Engineer: The target is a trigger factor ribosome-binding bacterial domain-containing protein from a Candidatus Pacearchaeota archaeon, possibly just one domain.

Target sequence: MKEKIKARFVFEILGRPPEFVTENLKEHVKKLEDVEGVTVLEKVIHEPKLLDKEKIYKKEGEKKSQIEESNTKELYTSFAEVEVEVTDLTLLFVISFRHLPCHVEIIKPDEFKLKNFDLSNILTELVSKLHKYDEVAKVLTLENQNLTQRLNSILQEKKIKVEEVKRD

Starting minibinder: QSDFNVGFFAGGGFARVEIDRETGDIVMFLDNRSAAREVVELADRVQEIIDDLDDDDDDEIREILLKLLAIDAALILLRSLRR

The predicted pose of the binder on its target:
Amino acid sequence: MKEKIKARFVFEILGRPPEFVTENLKEHVKKLEDVEGVTVLEKVIHEPKLLDKEKIYKKEGEKKSQIEESNTKELYTSFAEVEVEVTDLTLLFVISFRHLPCHVEIIKPDEFKLKNFDLSNILTELVSKLHKYDEVAKVLTLENQNLTQRLNSILQEKKIKVEEVKRD
Amino acid sequence: QSDFNVGFFAGGGFARVEIDRETGDIVMFLDNRSAAREVVELADRVQEIIDDLDDDDDDEIREILLKLLAIDAALILLRSLRR
Repeated sequence: MKEKIKARFVFEILGRPPEFVTENLKEHVKKLEDVEGVTVLEKVIHEPKLLDKEKIYKKEGEKKSQIEESNTKELYTSFAEVEVEVTDLTLLFVISFRHLPCHVEIIKPDEFKLKNFDLSNILTELVSKLHKYDEVAKVLTLENQNLTQRLNSILQEKKIKVEEVKRD
Repeated sequence: QSDFNVGFFAGGGFARVEIDRETGDIVMFLDNRSAAREVVELADRVQEIIDDLDDDDDDEIREILLKLLAIDAALILLRSLRR
């Protein structure tokens, strides 16, 4: 029988437009609420803000610029703060790897006692995830090459077909 | 449904990107501004190519381009995790 663990996550998001940012951040927090063994105690979803608040234009040889980066393709940032209770310490690691918080804080209990076996399992999972990053990158690189070759083949077939229609 | 999800999870959630195919709306769950700008630039370039395609013909080319966008975005994000 284990004490429940109180923890706090921060999730950061970047994107555009600000409404899409907020909608997706809310959805992300909602998915966390659906995880078995997780109870959300409190959540705060902040309003999006421009990532680069200001850029001063210097026009060629004139005076200042009145410009603000106002629009096109501008990125917004937001974050959510979520306080949870979880049933097991290992679930905090699972959440961290799956939901990608930028900050994790364990609030209670103040201290943990861990058996060597449990700590070894957590470390093994971490090492396994790190090794998998390289494997996934290799797989994605090969898939990129395959898709690029297929695209080039399609484009070349279209070029040949256009030349063959040209007759009579 | 314009809500086609281009999000990427490989082996347990290394990175997540959501792109709305019709509007170009995009979000990324990360705190690396440089990587996020690279992904947005890539998405914009891919969209320009798609917009230049003939209307009538190429769902297959469009699909391949969108898959390449997802893959290249994921690679950018994975490299940002390695510093």

Analyst: Every structure and binding outcome here is computed rather than measured.

Engineer: The first design changes binder glycine 11 to tryptophan, arginine 16 to histidine and lysine 67 to phenylalanine. What happens?

Analyst: Loop residue Gly11 has no steady contact, Arg16 on strand 2 hydrogen-bonds to target His28, and Lys67 on helix 2 meets target Leu147. Predicted binding is reduced, so the starting design remains the incumbent. The new rings make little contact, and losing arginine's hydrogen bond may contribute.

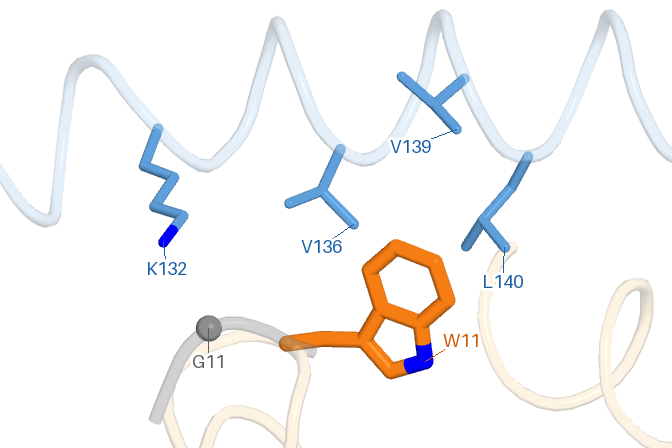
Glycine 11 to tryptophan near target Lys132, Val136 and Leu140, with the old side chain gray, the new orange and target residues blue. The close-ups each come from a single predicted structure, whose polar contacts are dashed; the text counts only contacts that most of the models share.

Engineer: What about aspartate 25 to tryptophan, isoleucine 26 to threonine and arginine 33 to valine?

Analyst: On strand 3, Asp25 touches target Pro17 and Phe20, while Ile26 pairs backbones with target Arg16. Arg33 on helix 1 contacts target Leu51. The calculation disfavors this design. The binder shifts and that backbone hydrogen bond disappears, suggesting that strand pairing helps position it.

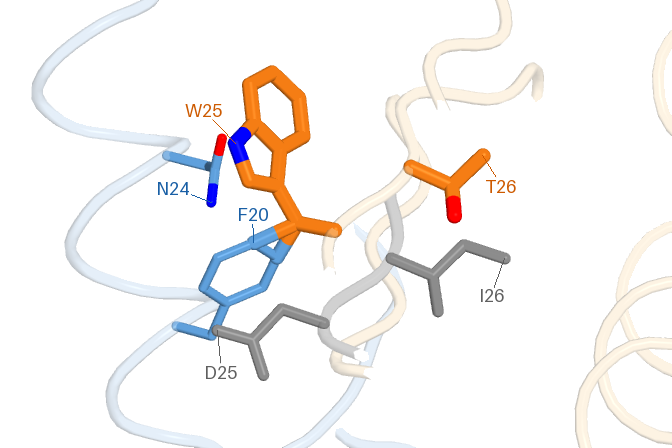
Isoleucine 26 to threonine and aspartate 25 to tryptophan near target Phe20 and Asn24, with the old binder overlaid on the new pose.

Engineer: And valine 27 to isoleucine with aspartate 31 to phenylalanine?

Analyst: Val27 on strand 3 nestles among target Ile13, Phe20, Val21 and Asn24; loop residue Asp31 sits near the like-charged target Glu12. Predicted binding is essentially unchanged, and the incumbent stays. Isoleucine keeps the same neighbors, while phenylalanine removes the charge but finds no lasting partner.

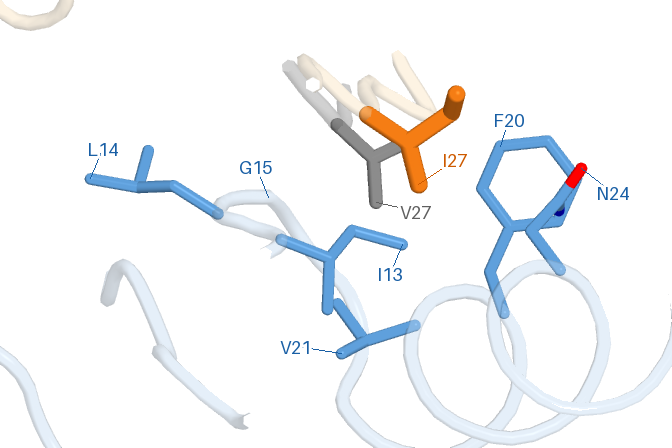
Valine 27 to isoleucine among target Ile13, Phe20, Val21 and Asn24.

Engineer: How about valine 6 to arginine, glycine 13 to glutamate and aspartate 31 to threonine, all in loops?

Analyst: Val6 has no steady contact, Gly13 grazes target Phe97 and Leu100, and Asp31 still neighbors target Glu12. The calculation favors this design, which becomes the incumbent. Glu13 forms a salt bridge with target Lys129, Thr31 meets target Leu100, and Arg6 stays unengaged. Binder Arg16 also gains a bridge to target Glu27. Better charge matching is plausible, though no substitution is isolated.

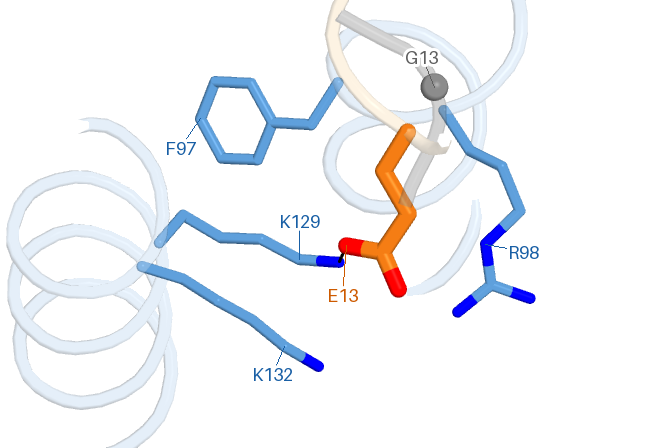
Glycine 13 to glutamate near target Arg98, Lys129 and Lys132.

Engineer: On helix 2, what of leucine 75 to methionine and leucine 78 to phenylalanine?

Analyst: Leu75 contacts target Ala137 and Leu140; Leu78 contacts target Tyr133 and Ala137. The pair is predicted to destabilize the complex. Met75 loses Ala137, and Phe78 trades Tyr133, including a backbone hydrogen bond, for target Val136. Both remain hydrophobic, so shape may be the problem.

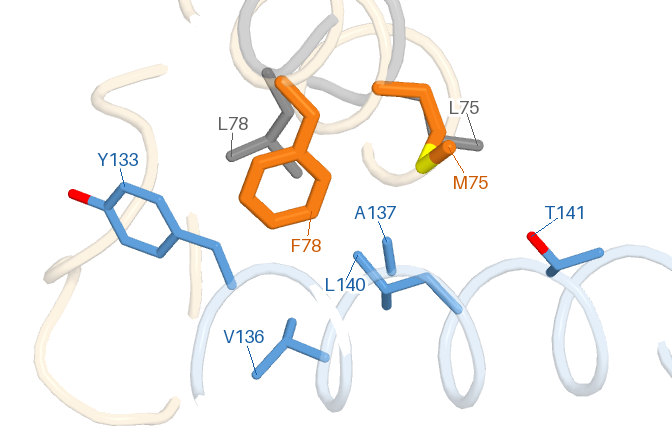
Leucine 78 to phenylalanine and leucine 75 to methionine beside target Tyr133, Ala137 and Leu140.

Engineer: Suppose we change arginine 16 to glycine, glutamine 47 to asparagine and aspartate 58 to tryptophan?

Analyst: Binder Arg16 now bonds to target Asn24, Glu27 and His28. Gln47 on helix 1 hydrogen-bonds to the target's Arg16, and loop residue Asp58 brushes target Lys158. Predicted binding is reduced. Trp58 leans on Lys158, but Gly16 and Asn47 lose their partners, probably for lack of reach.

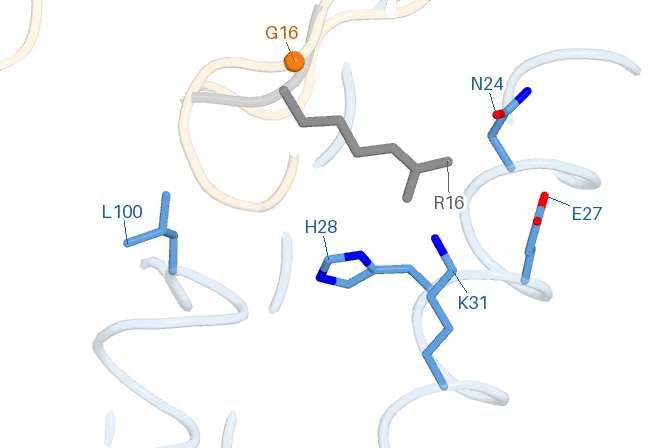
Arginine 16 to glycine near target Asn24, Glu27 and His28.

Engineer: What does isoleucine 64 to leucine do alone?

Analyst: Ile64 on helix 2 lies against target Leu147, Arg150 and Leu151. This substitution is predicted to stabilize the complex and is carried forward. Leucine keeps those neighbors, while binder Ile71 gains target Asn144 and binder Glu41 gains target Tyr57. Branching farther from the backbone, leucine generally suits helices better, which may improve the fit.

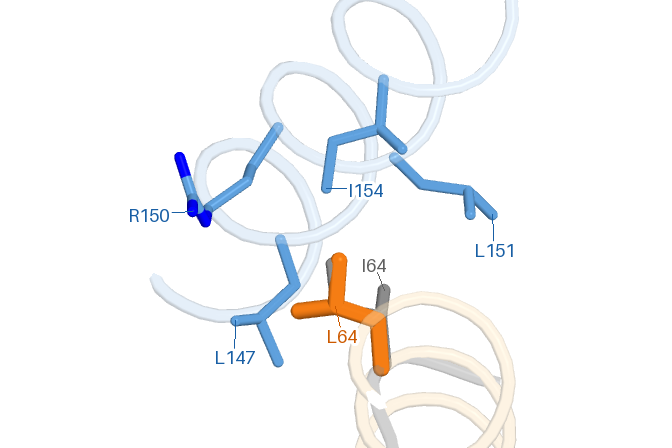
Isoleucine 64 to leucine against target Leu147, Arg150 and Leu151.

Engineer: And alanine 15 to leucine with methionine 28 to valine?

Analyst: Loop residue Ala15 skims target Leu100; Met28 on strand 3 holds target Leu14 through backbone and side chain. The calculation strongly disfavors the pair. Leu15 settles against Leu100, but Val28 keeps only the backbone bond, and binder Glu13 loses its bridge to target Lys129. Valine may be too short, or leucine may disturb the loop.

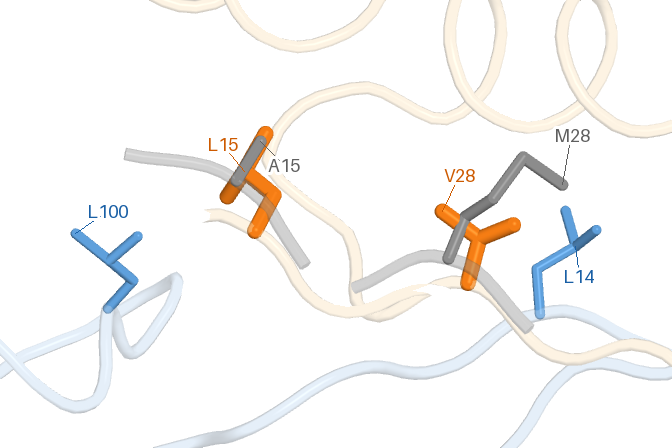
Methionine 28 to valine and alanine 15 to leucine beside target Leu14 and Leu100.

Engineer: What about valine 27 to isoleucine, arginine 33 to tyrosine and leucine 68 to valine?

Analyst: Val27 occupies its pocket by target Phe20, Arg33 now bridges to target Glu12, and Leu68 on helix 2 touches target Asn144 and Leu147. Predicted binding is sharply reduced. Tyr33 exchanges the salt bridge for contact with target Leu51, and Val68 loses Asn144. Those losses seem likelier causes than Ile27, which again keeps its neighbors.

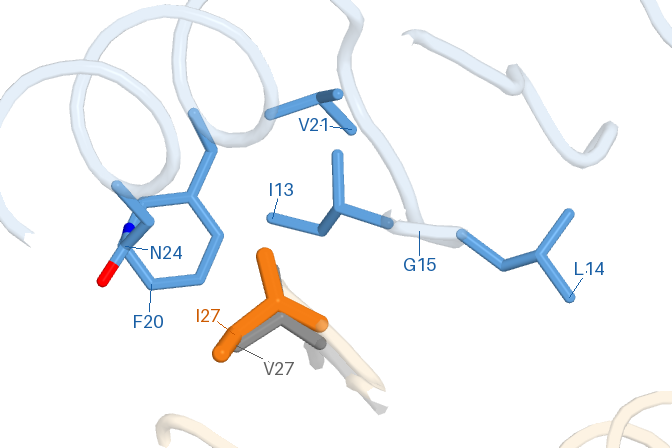
Valine 27 to isoleucine among target Ile13, Phe20, Val21 and Asn24.

Engineer: On helix 1, how do glutamate 41 to glutamine and aspartate 51 to tyrosine fare?

Analyst: Glu41 touches target Tyr57, and Asp51 has no steady partner. They are predicted to destabilize the complex greatly. Gln41 keeps Tyr57 and Tyr51 remains unengaged. Binder Gln47 loses its hydrogen bond to target Arg16, but the contacts hardly explain so large an effect.

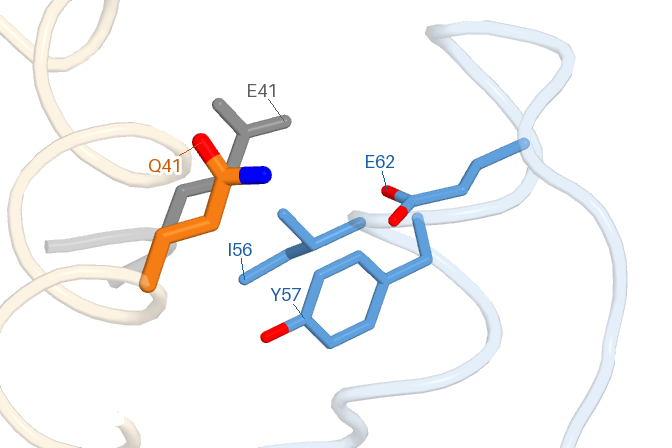
Glutamate 41 to glutamine near target Ile56, Tyr57 and Glu62.

Engineer: And valine 27 to alanine with leucine 78 to isoleucine?

Analyst: Val27 is in the same pocket; Leu78 contacts target Tyr133, Val136 and Ala137. Predicted binding is improved, making this the incumbent. Ala27 gives up target Val21 and Ile78 touches only lightly, yet binder Glu18 and Asp20 now reach target Phe20. Alanine might let the sheet settle closer, though either substitution could be responsible.

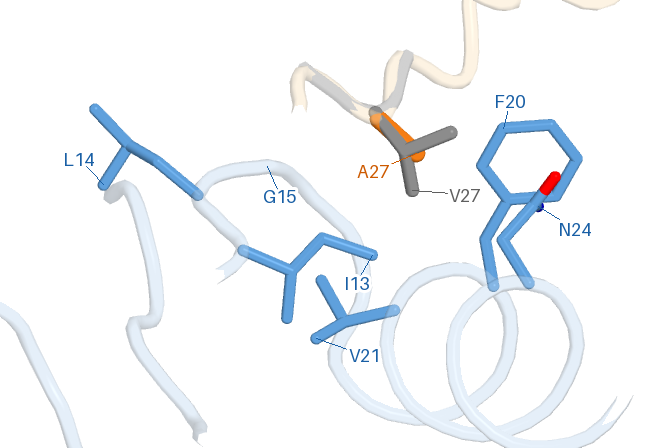
Valine 27 to alanine among target Ile13, Phe20, Val21 and Asn24.

Engineer: What about leucine 30 to valine alone?

Analyst: Leu30 on strand 3 pairs backbones with target Glu12 and rests against it and target Leu14. The calculation heavily disfavors this substitution. Val30 keeps the backbone bond but loses Leu14, and binder Arg16 loses its hydrogen bond to target Asn24. A shorter side chain, branched near the backbone, may seat the sheet differently.

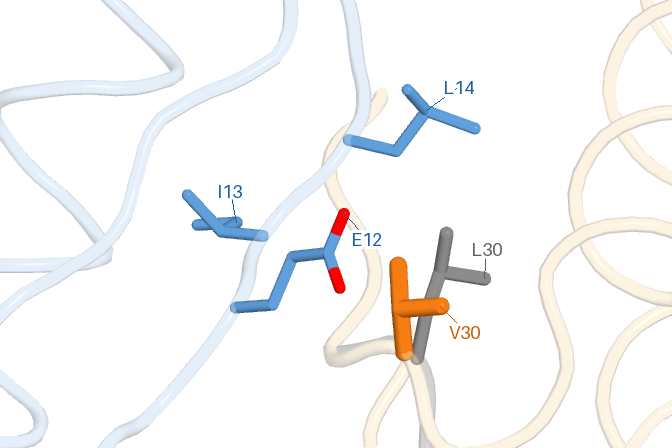
Leucine 30 to valine beside target Glu12, Ile13 and Leu14.

Engineer: And leucine 30 to valine together with aspartate 44 to glutamate?

Analyst: Leu30 spans target Glu12 and Leu14, while Asp44 on helix 1 bridges to target Lys53. Predicted binding is again greatly reduced. Glu44 loses the bridge. Val30 does touch Leu14 here, so merely reaching that residue seems insufficient.

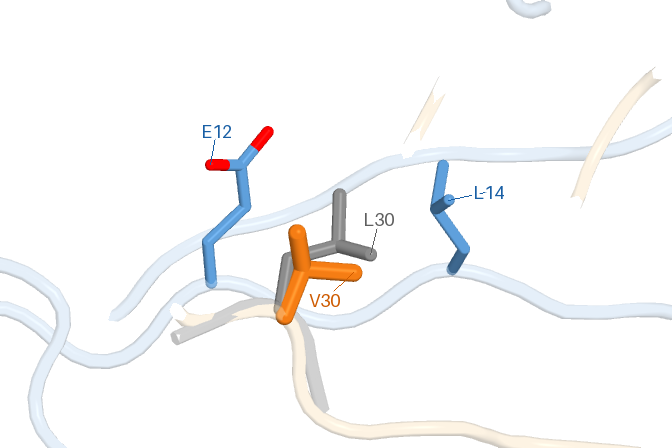
Leucine 30 to valine beside target Glu12 and Leu14.

Engineer: What of arginine 16 to threonine, leucine 30 to threonine and leucine 68 to valine?

Analyst: Binder Arg16 bonds to target Asn24, Glu27 and His28, Leu30 holds target Glu12 and Leu14, and Leu68 meets target Asn144 and Leu147. This design is disfavored by the calculation. The binder shifts, Thr16 loses those polar bonds, Thr30 loses the backbone pairing, and Val68 loses Asn144. Each shortening could contribute.

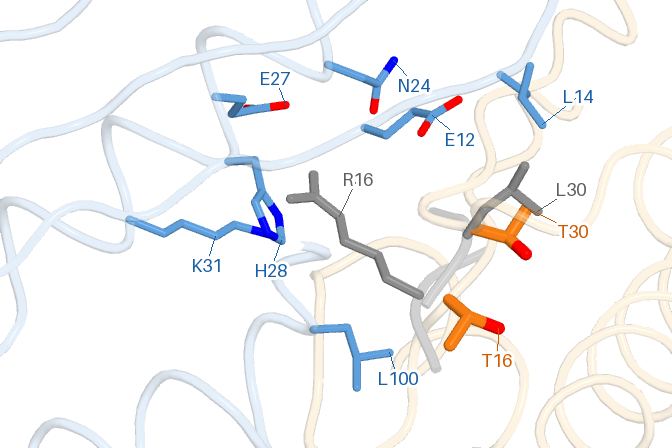
Arginine 16 to threonine and leucine 30 to threonine near target Glu12, Leu14, Glu27 and His28.

Engineer: How about phenylalanine 14 to glycine and alanine 43 to isoleucine?

Analyst: Loop residue Phe14 lies against target Lys129, Lys132, Tyr133 and Val136; Ala43 on helix 1 grazes target Arg16 and Leu75. Predicted binding is about the same, so the incumbent stays. Gly14 gains a backbone hydrogen bond with target Arg98 and Ile43 presses against target Leu75, perhaps offsetting the missing ring.

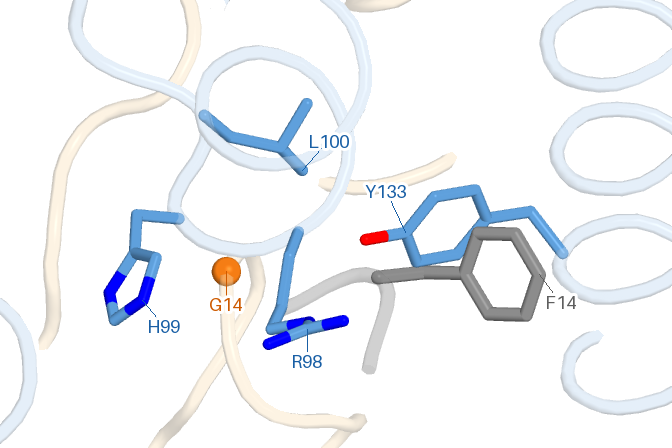
Phenylalanine 14 to glycine near target Arg98 and Tyr133, with the old binder overlaid on the new pose.

Engineer: And methionine 28 to valine, phenylalanine 29 to methionine and leucine 30 to valine, along strand 3?

Analyst: Met28 and Leu30 flank target Leu14, while Phe29 contacts target Ile13, Asn24, Leu25 and His28. The combination is predicted to destabilize the complex. Backbone pairing survives and Val30 touches Leu14, but Val28 loses its side-chain contact, and Met29 trades Asn24 and Leu25 for target Leu100. Side-chain fit apparently matters alongside pairing.

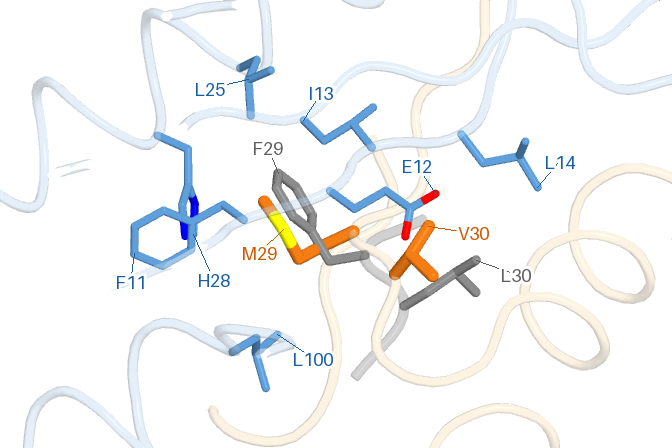
Phenylalanine 29 to methionine and leucine 30 to valine near target Ile13, Leu14, Leu25 and His28.

Engineer: Which design comes out best?

Analyst: The one carrying Arg6, Glu13, Ala27, Thr31, Leu64 and Ile78. Its interface is confidently predicted, and its predicted binding is much improved over the start.

Final sequence: QSDFNRGFFAGGEFARVEIDRETGDIAMFLTNRSAAREVVELADRVQEIIDDLDDDDDDEIRELLLKLLAIDAALILIRSLRR

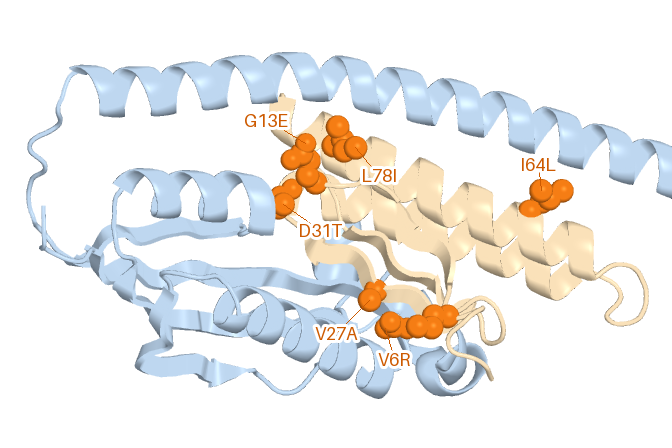
The final complex, with the target pale blue, the binder pale orange and side chains that differ from the start as orange spheres.

Engineer: What does this target want from a binder?

Analyst: The predictions favor a strand pairing through binder positions 26, 28 and 30 with target Arg16, Leu14 and Glu12. Leucine at 30 has the clearest support; the best design also keeps Met28 and Phe29 and accommodates a small Ala27.

Along the target's long helix, they favor aliphatic side chains: leucine over isoleucine at binder position 64, with Leu68, Ile71 and Leu75 covering target Leu140 and Leu147. From combined substitutions, they more tentatively favor charge partners: binder Arg16 for target Glu27, Glu13 for target Lys129, and Arg33 for target Glu12.

They argue against valine at 30, against shortening binder positions 16, 28 or 68, and against disrupting the strand pairing. No design that adds an aromatic ring improves predicted binding.